# Fitting an antibody to a DUF982 protein

How can an antibody cover a largely helical surface where greasy side chains lie among acidic and basic ones? Burying the former is favorable, but burying a charge without a partner is costly. The target posing this problem is a DUF982 domain-containing protein from Afipia. All structures and binding effects here come from computation, not experiment.

Target sequence: MPWNSRFIKPIVPAKGRPIATLKDALDYISALPPSEQSAITQEIADAVEMAARGSGPLRPTEACMVRLVHGPIAIADEAPAEQPVTVRRGRPS

Starting antibody variable domains: VH: QVQLVQSGAEVKKPGASVKLSCKASGYTSVLDLINWVRQAPGQGLEWIGRILMFTGAPSYAQKFQGRATLTADESTSTAYMELSSLRSEDTAVYFCARNYIHGDYSFLLYWGQGTLVTVSS VL: DIQMTQSPSSLSASVGDRVTITCRASQSISSFLNWYQQKPGKAPKLLIYAASSLQSGVPSRFSGSGSGTDFTLTISSLQPEDFATYYCQQDKDLPLTFGQGTKVEIK

This is the structural model for those sequences.
Amino acid sequence: MPWNSRFIKPIVPAKGRPIATLKDALDYISALPPSEQSAITQEIADAVEMAARGSGPLRPTEACMVRLVHGPIAIADEAPAEQPVTVRRGRPS
Amino acid sequence: QVQLVQSGAEVKKPGASVKLSCKASGYTSVLDLINWVRQAPGQGLEWIGRILMFTGAPSYAQKFQGRATLTADESTSTAYMELSSLRSEDTAVYFCARNYIHGDYSFLLYWGQGTLVTVSS
Amino acid sequence: DIQMTQSPSSLSASVGDRVTITCRASQSISSFLNWYQQKPGKAPKLLIYAASSLQSGVPSRFSGSGSGTDFTLTISSLQPEDFATYYCQQDKDLPLTFGQGTKVEIK
């Protein structure tokens, strides 16, 4: 079941139910207050829909959802103070 | 160091297509978005669309829906924009720009050098 | 689509002047508003993100304010290198949209 495709590990938001499936992910995004919805949240929802249709990858989409839910807490790819400078790292899964 | 290197200038006739490339290096993020923004001579900035590199999910301004096609080759960190049915008003400098995300906010931090596309009979 | 309207379209000012550029969104965009500077023949450069956050390496004479629909970019003491065109851009909704630009000329 494409919408019931499961994440490796449920994503646990600060408030609300754990996000374990693609359906849970779309429900989470759709329930965000308007002040928290942005162009980025729309694009992540589109990626979730692509994965559910079988036309997009599940694991990169799961990673996007982790970043969306936990982004305000910590973002490992944030730039240094002068200029955003990316230290080369392995690709996230 | 983050760099976006774009393909070279193009001269096209009306009705043709053009495919531009944008190779991104340095920065890697799961929310890696490559935008395409054009600027006609003496005009402002116009957003065409962007693509989420790791998922291949594109978005387009409605004006370009059906004419622009955004694709990504994640293995080479290269984004492509194809624009079909070219007209003289498509003459512009085409920029690619990479998003950076800080907290909940996103902005176009890294820009390519631009590619001039000239459409003339 | 969210339309972004800048005022003025152009202005002339002297070195040392305080310059104010406004940007109005056709609907609320909260604080999802960015400001860019562009010099002739160059790519745009980010100045301000999230309406009021100064990007690293941008001189402190630049500041941004506003939320909702009305936003302002201020240059507190205009310098010769500030001759450029300035654009606001919203990141609230797809499609992303820019203001039409404001050209700042040094007298």

Numbering runs sequentially along each chain. Antibody residues are marked heavy or light, and unmarked residues are the target's. Each candidate is built on, and compared with, the working design, the best so far.

## Around Glu43 and the neighboring helices

Heavy Arg50 forms a salt bridge with Glu43, and light Ser30 grazes Ser35. What does heavy R50Y/light S30T do? The predicted effect is strongly negative, leaving no reliable pose. Tyrosine cannot balance the acid's charge, a plausible cause.

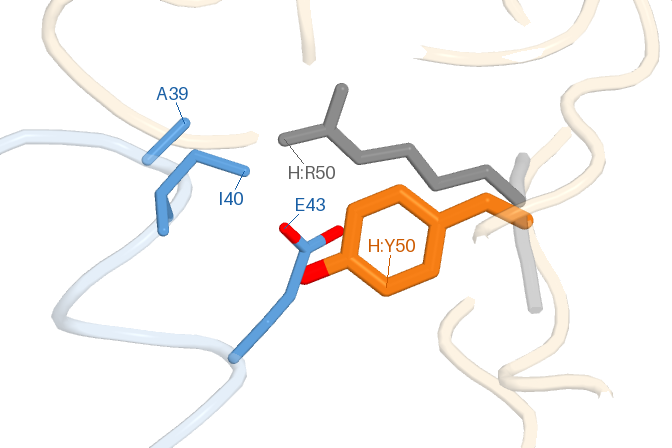
Heavy R50Y overlaid on the earlier pose near Ala39, Ile40 and Glu43, with old side chains gray, new ones orange and target residues blue. Throughout, dashed lines are the polar contacts of just the one model drawn; the discussion ignores those that don't recur across predictions.

What about heavy R50N/light L94K, which also changes a leucine lying against Ala39 and Glu43? The modelled interface deteriorates sharply, and docking becomes uncertain. A nearby lysine apparently cannot stand in for the arginine.

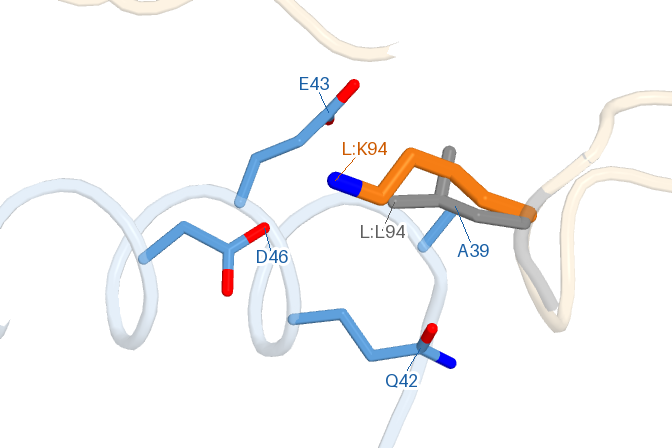
Light L94K overlaid on the earlier pose near Ala39, Gln42, Glu43 and Asp46.

Heavy Phe54 brushes Pro57 and Pro60, while heavy Ile101 rests on Ile40. How does heavy R50L/F54N/I101M fare? Again the predicted effect is very negative, with no dependable pose. Removing the arginine is the common thread, though other replacements always accompany it.

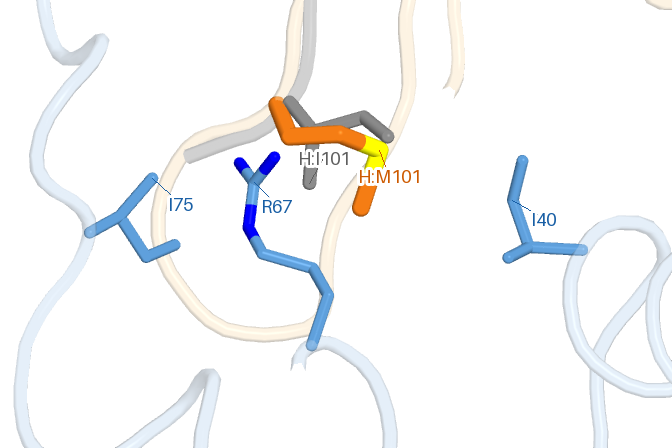
Heavy I101M overlaid on the earlier pose near Ile40, Arg67 and Ile75.

Heavy Leu31 contacts Ile44, Cys64 and Arg67, and heavy Tyr100 skims Asp77. What follows from heavy L31N/Y100F? The model deteriorates greatly and no longer places the antibody with confidence. Polar asparagine may suit the leucine's greasy surroundings poorly.

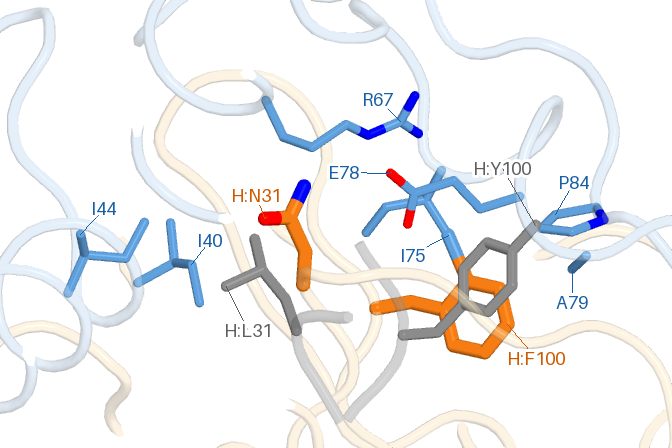
Heavy L31N/Y100F with surrounding residues including Ile40, Ile44, Arg67 and Ile75.

## The Glu36–Ile40 stretch and its surroundings

In heavy CDR3, Asp104 has no steady partner and Ser106 just reaches Ile40. What does heavy D104S/S106A change? The modelled interface improves, and this becomes the working design.

Heavy Ser104 lies against Glu36 and hydrogen-bonds to its backbone, while its own backbone bonds to Ser38. Heavy Ala106 packs against Ile40. Removing an acid probably eases the approach to Glu36, although the replacements share the credit. As the pose shifts, heavy Thr55 gains Met50, heavy Leu31 leaves Ile44, and hydrogen bonds from heavy Ser59 and light Asp93 disappear.

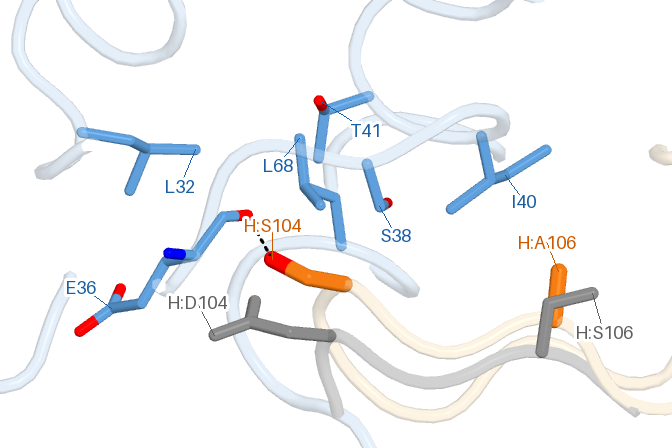
Heavy D104S/S106A near Glu36, Ser38 and Ile40, with the old binder overlaid on the new pose.

Heavy Ser29 now only grazes Arg67, as light Asp93 does Ala39. Does heavy S29Q/light D93V matter? The predicted effect is neutral, so the working design stays. The glutamine finds no steady partner and the valine remains peripheral.

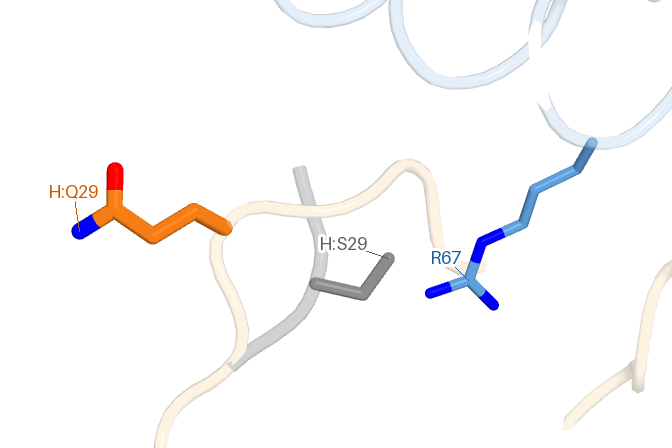
Heavy S29Q near Arg67.

What happens with heavy L31P/A106K, at residues touching Cys64 and Ile40 respectively? A large deterioration leaves the modelled pose unresolved. Proline may distort its loop, and lysine brings length and charge to a small nonpolar contact.

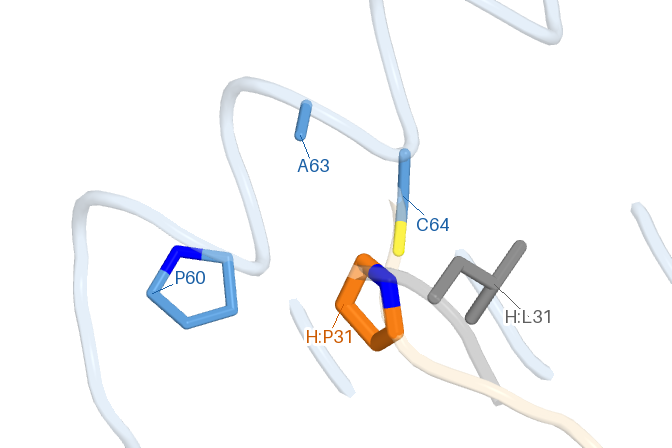
Heavy L31P overlaid on the earlier pose near Pro60, Ala63 and Cys64.

Heavy Arg50 still pairs with Glu43, and heavy Tyr105 brushes Ile40. How does heavy R50G/Y105F compare? The predicted effect is strongly negative, with no trustworthy pose. Four chemically different substitutes for the arginine now point toward the salt bridge being important.

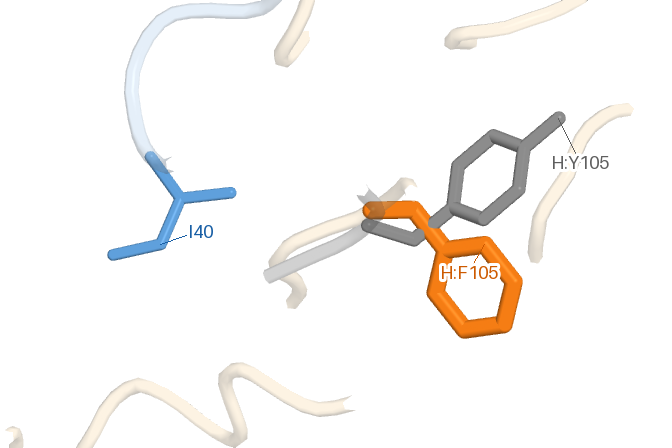
Heavy Y105F overlaid on the earlier pose near Ile40.

Heavy Ala106 sits on Ile40, heavy Phe107 has no steady contact, and light Asp91 skims Ser38 and Ala39. What of heavy A106P/F107Y/light D91N? The modelled interface deteriorates markedly. Proline still reaches Ile40, but the pose moves, parting heavy Thr55 from Met50 and adding a backbone hydrogen bond from heavy Ile101 to Arg67. These contacts do not explain so large a drop.

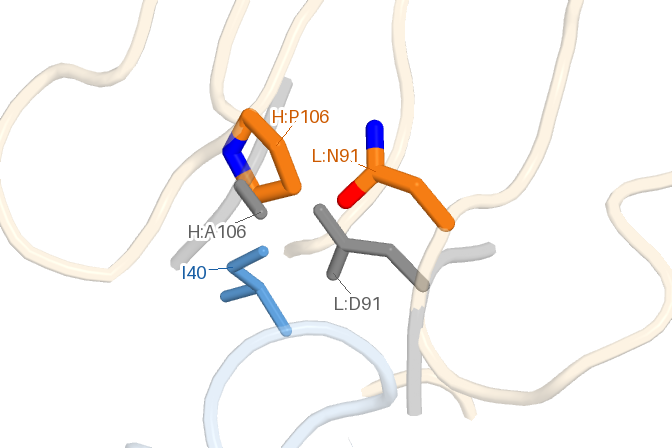
Heavy A106P/light D91N with Ile40.

## The target's tail and the heavy-chain loops

Heavy Tyr27 lies against Ala79, Pro80 and Val85, heavy Leu52 grazes Ala47, and heavy Ile101 touches Ile40 and Arg67. What results from heavy Y27M/L52E/I101V? The predicted effect is severely negative, and placement becomes unreliable. Reduced packing or an acid near Glu43 and Asp46 could be responsible.

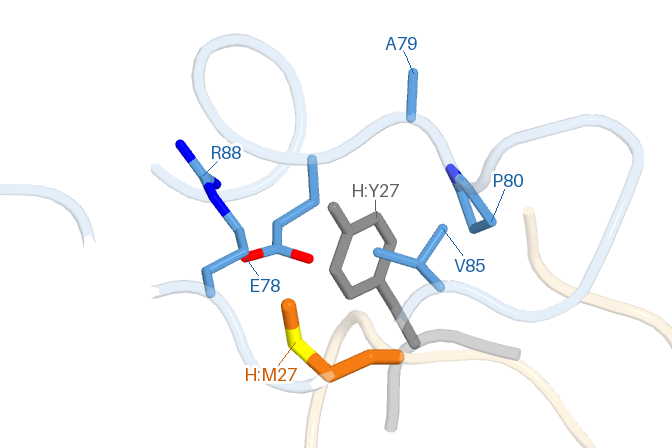
Heavy Y27M overlaid on the earlier pose near Ala79, Pro80 and Val85.

And heavy Y27F/T55D/S104M, which changes that tyrosine along with the contacts to Met50, Glu36 and Ser38? The model deteriorates steeply and yields no convincing pose. Aspartate is an unlikely partner for Met50, and methionine cannot supply serine's hydroxyl.

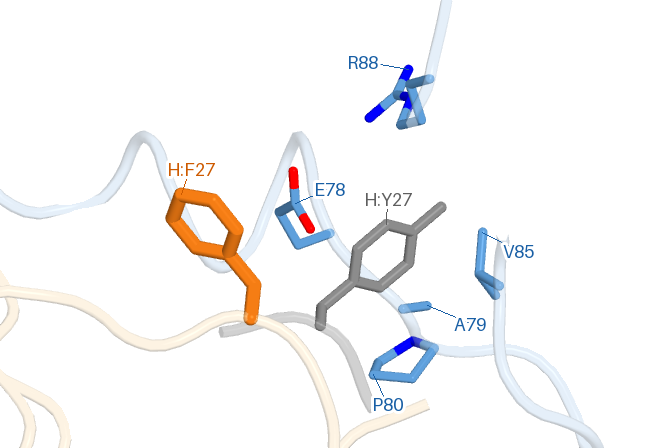
Heavy Y27F overlaid on the earlier pose near Ala79, Pro80 and Val85.

What does heavy S104D/A106T do to the pair engaging Glu36, Ser38 and Ile40? Its predicted effect is strongly negative. The restored aspartate leaves Glu36, perhaps repelled, and merely brushes Arg89 and Arg91. Threonine keeps Ile40, but the shifted pose loses packing on Met50, Pro60 and Arg67.

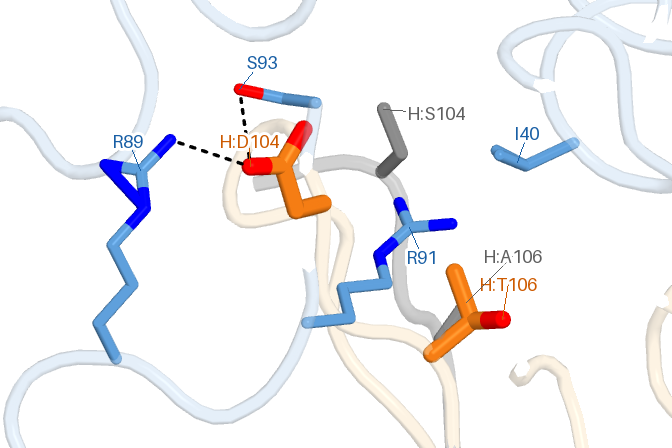
Heavy S104D/A106T with Ile40, Arg89 and Arg91, the old binder overlaid on the new pose.

## The light-chain edge and Arg67

Light Phe32 covers Ser35 through Ser38, while heavy Tyr105 grazes Ile40. How does heavy Y105W/light F32V perform? The modelled interface deteriorates. Valine keeps only Ser38, tryptophan skims Ser35, and heavy Thr55 loses Met50. The broad phenyl ring probably covers this stretch better.

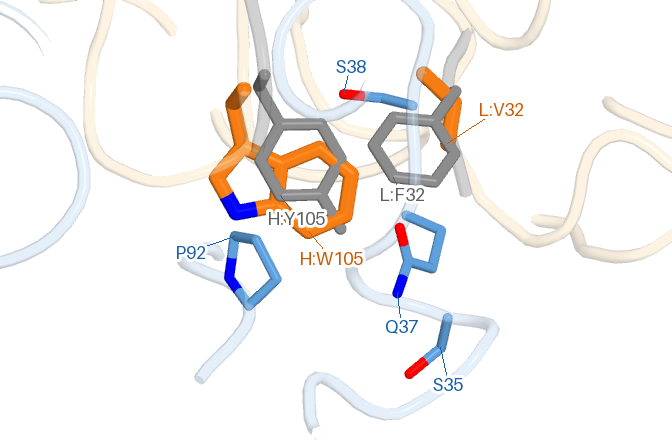
Heavy Y105W/light F32V near Ser35, Gln37 and Ser38, with the old binder overlaid on the new pose.

Heavy Ser29 and light Ser30 lightly touch Arg67 and Ser35 respectively, and heavy Phe107 has no steady partner. What comes of heavy S29L/F107L/light S30T? The prediction is essentially unchanged, and the candidate is set aside. Threonine packs against Ser35, but neither leucine adds a firm contact. This tolerance also suggests that light S30T was not the earlier problem.

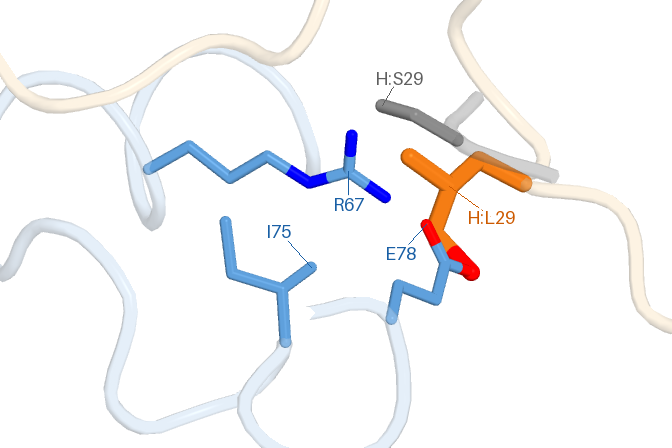
Heavy S29L near Arg67, Ile75 and Glu78.

With heavy Ser29 at the edge of Arg67 and heavy Ala57 now lacking steady contact, what does heavy S29D/A57K bring? The predicted effect is positive, and both replacements join the working design. The aspartate forms a salt bridge with Arg67. The lysine forms another with Asp46 and packs against Met50, though heavy Ile101 slips off Arg67. Matching charges is the likely benefit, but neither replacement is tested alone.

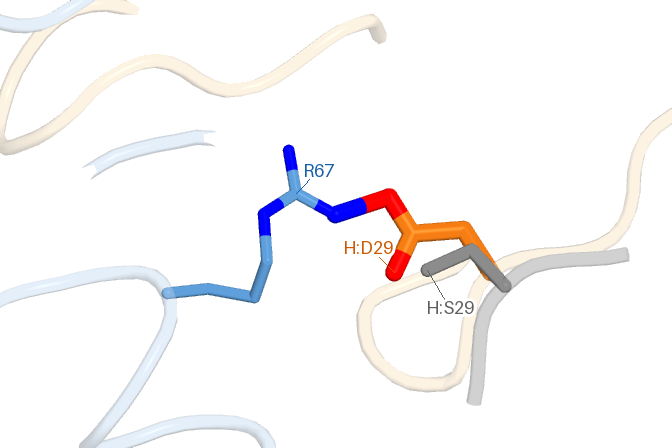
Heavy S29D near Arg67.

Neither light Tyr49 nor light Leu54 touches the target steadily. What is the effect of light Y49W/L54M? The modelled interface holds level, so the working design remains. Methionine just reaches Val85 and heavy Val30 loses Pro60. Both replacements seem too peripheral to matter.

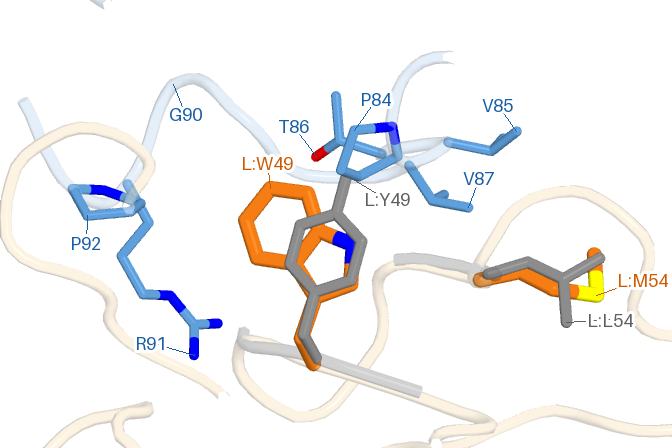
Light Y49W/L54M beside target tail residues including Pro84, Val85 and Thr86.

## Between Ile40 and Glu43

Heavy Leu33 rests on Ile40, light Ser30 brushes Pro34 and Ser35, and light Asp91 shares a backbone hydrogen bond with Ala39. Where does heavy L33F/light S30G/D91S lead? The modelled interface improves, giving a new working design.

Heavy Phe33 spans Ile40 and Glu43, plausibly filling the space better, while light Gly30 has no steady contact and light Ser91 only grazes Ser38 and Ala39. In the shifted pose, Arg67 gains a salt bridge with heavy Asp32 and a hydrogen bond from the heavy Val30 backbone. These gains apparently outweigh its new proximity to positive heavy Arg98 and some lost packing elsewhere.

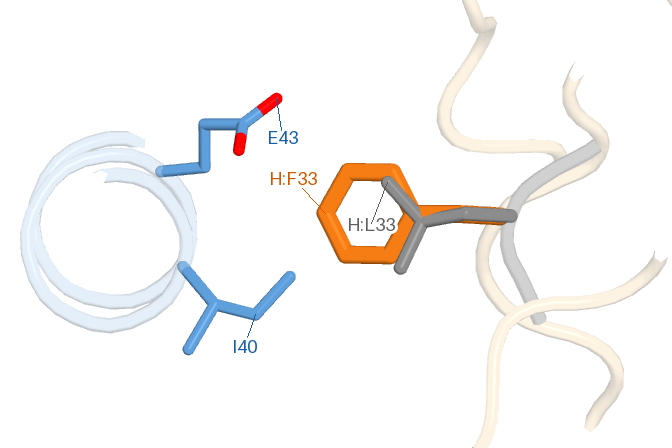
Heavy L33F near Ile40 and Glu43.

What does heavy F33Y/T55S do to that ring's contacts with Ile40 and Glu43, and to the threonine's with Met50? The predicted effect is strongly negative. Tyrosine keeps only Glu43, serine lets go of Met50, and both newly gained bonds to Arg67 vanish, despite fresh packing nearby. An added hydroxyl and a missing methyl may each disturb a close fit.

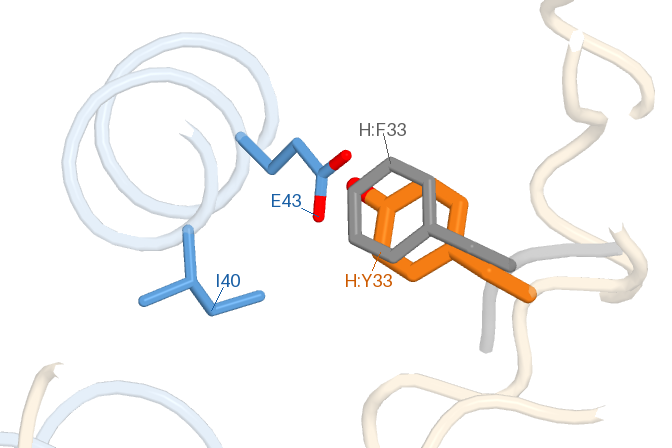
Heavy F33Y near Ile40 and Glu43.

## The whole interface

The best design carries heavy S29D/L33F/A57K/D104S/S106A and light S30G/D91S. Its predicted interface is confident and far better than the starting one.

Its sequences: VH: QVQLVQSGAEVKKPGASVKLSCKASGYTDVLDFINWVRQAPGQGLEWIGRILMFTGKPSYAQKFQGRATLTADESTSTAYMELSSLRSEDTAVYFCARNYIHGSYAFLLYWGQGTLVTVSS VL: DIQMTQSPSSLSASVGDRVTITCRASQSIGSFLNWYQQKPGKAPKLLIYAASSLQSGVPSRFSGSGSGTDFTLTISSLQPEDFATYYCQQSKDLPLTFGQGTKVEIK

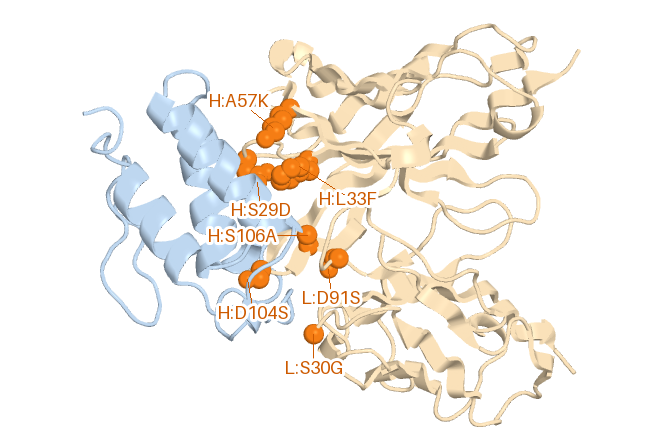
The final complex, with the target pale blue, the binder pale orange and changed side chains as orange spheres.

Because replacements come in groups, preferences at single positions remain inferences. The predictions favor complementary charges: heavy Arg50 for Glu43, heavy Lys57 for Asp46, and heavy Asp29 and Asp32 for Arg67. They favor nonpolar cover for Ile40 from heavy Phe33, Ile101 and Ala106, with heavy Thr55 against Met50 and heavy Phe54 over Pro57 through Cys64. Along Glu36 through Ala39, they favor a small hydrogen-bonding serine at heavy 104, a ring at light 32, and the hydrogen bonds of light Lys92.

The models argue against removing the arginine at heavy 50, putting acid or bulk at heavy 104, enlarging heavy Ala106, and adding a hydroxyl to heavy Phe33. They also favor keeping heavy Leu31 and Thr55, since every candidate altering either fares far worse.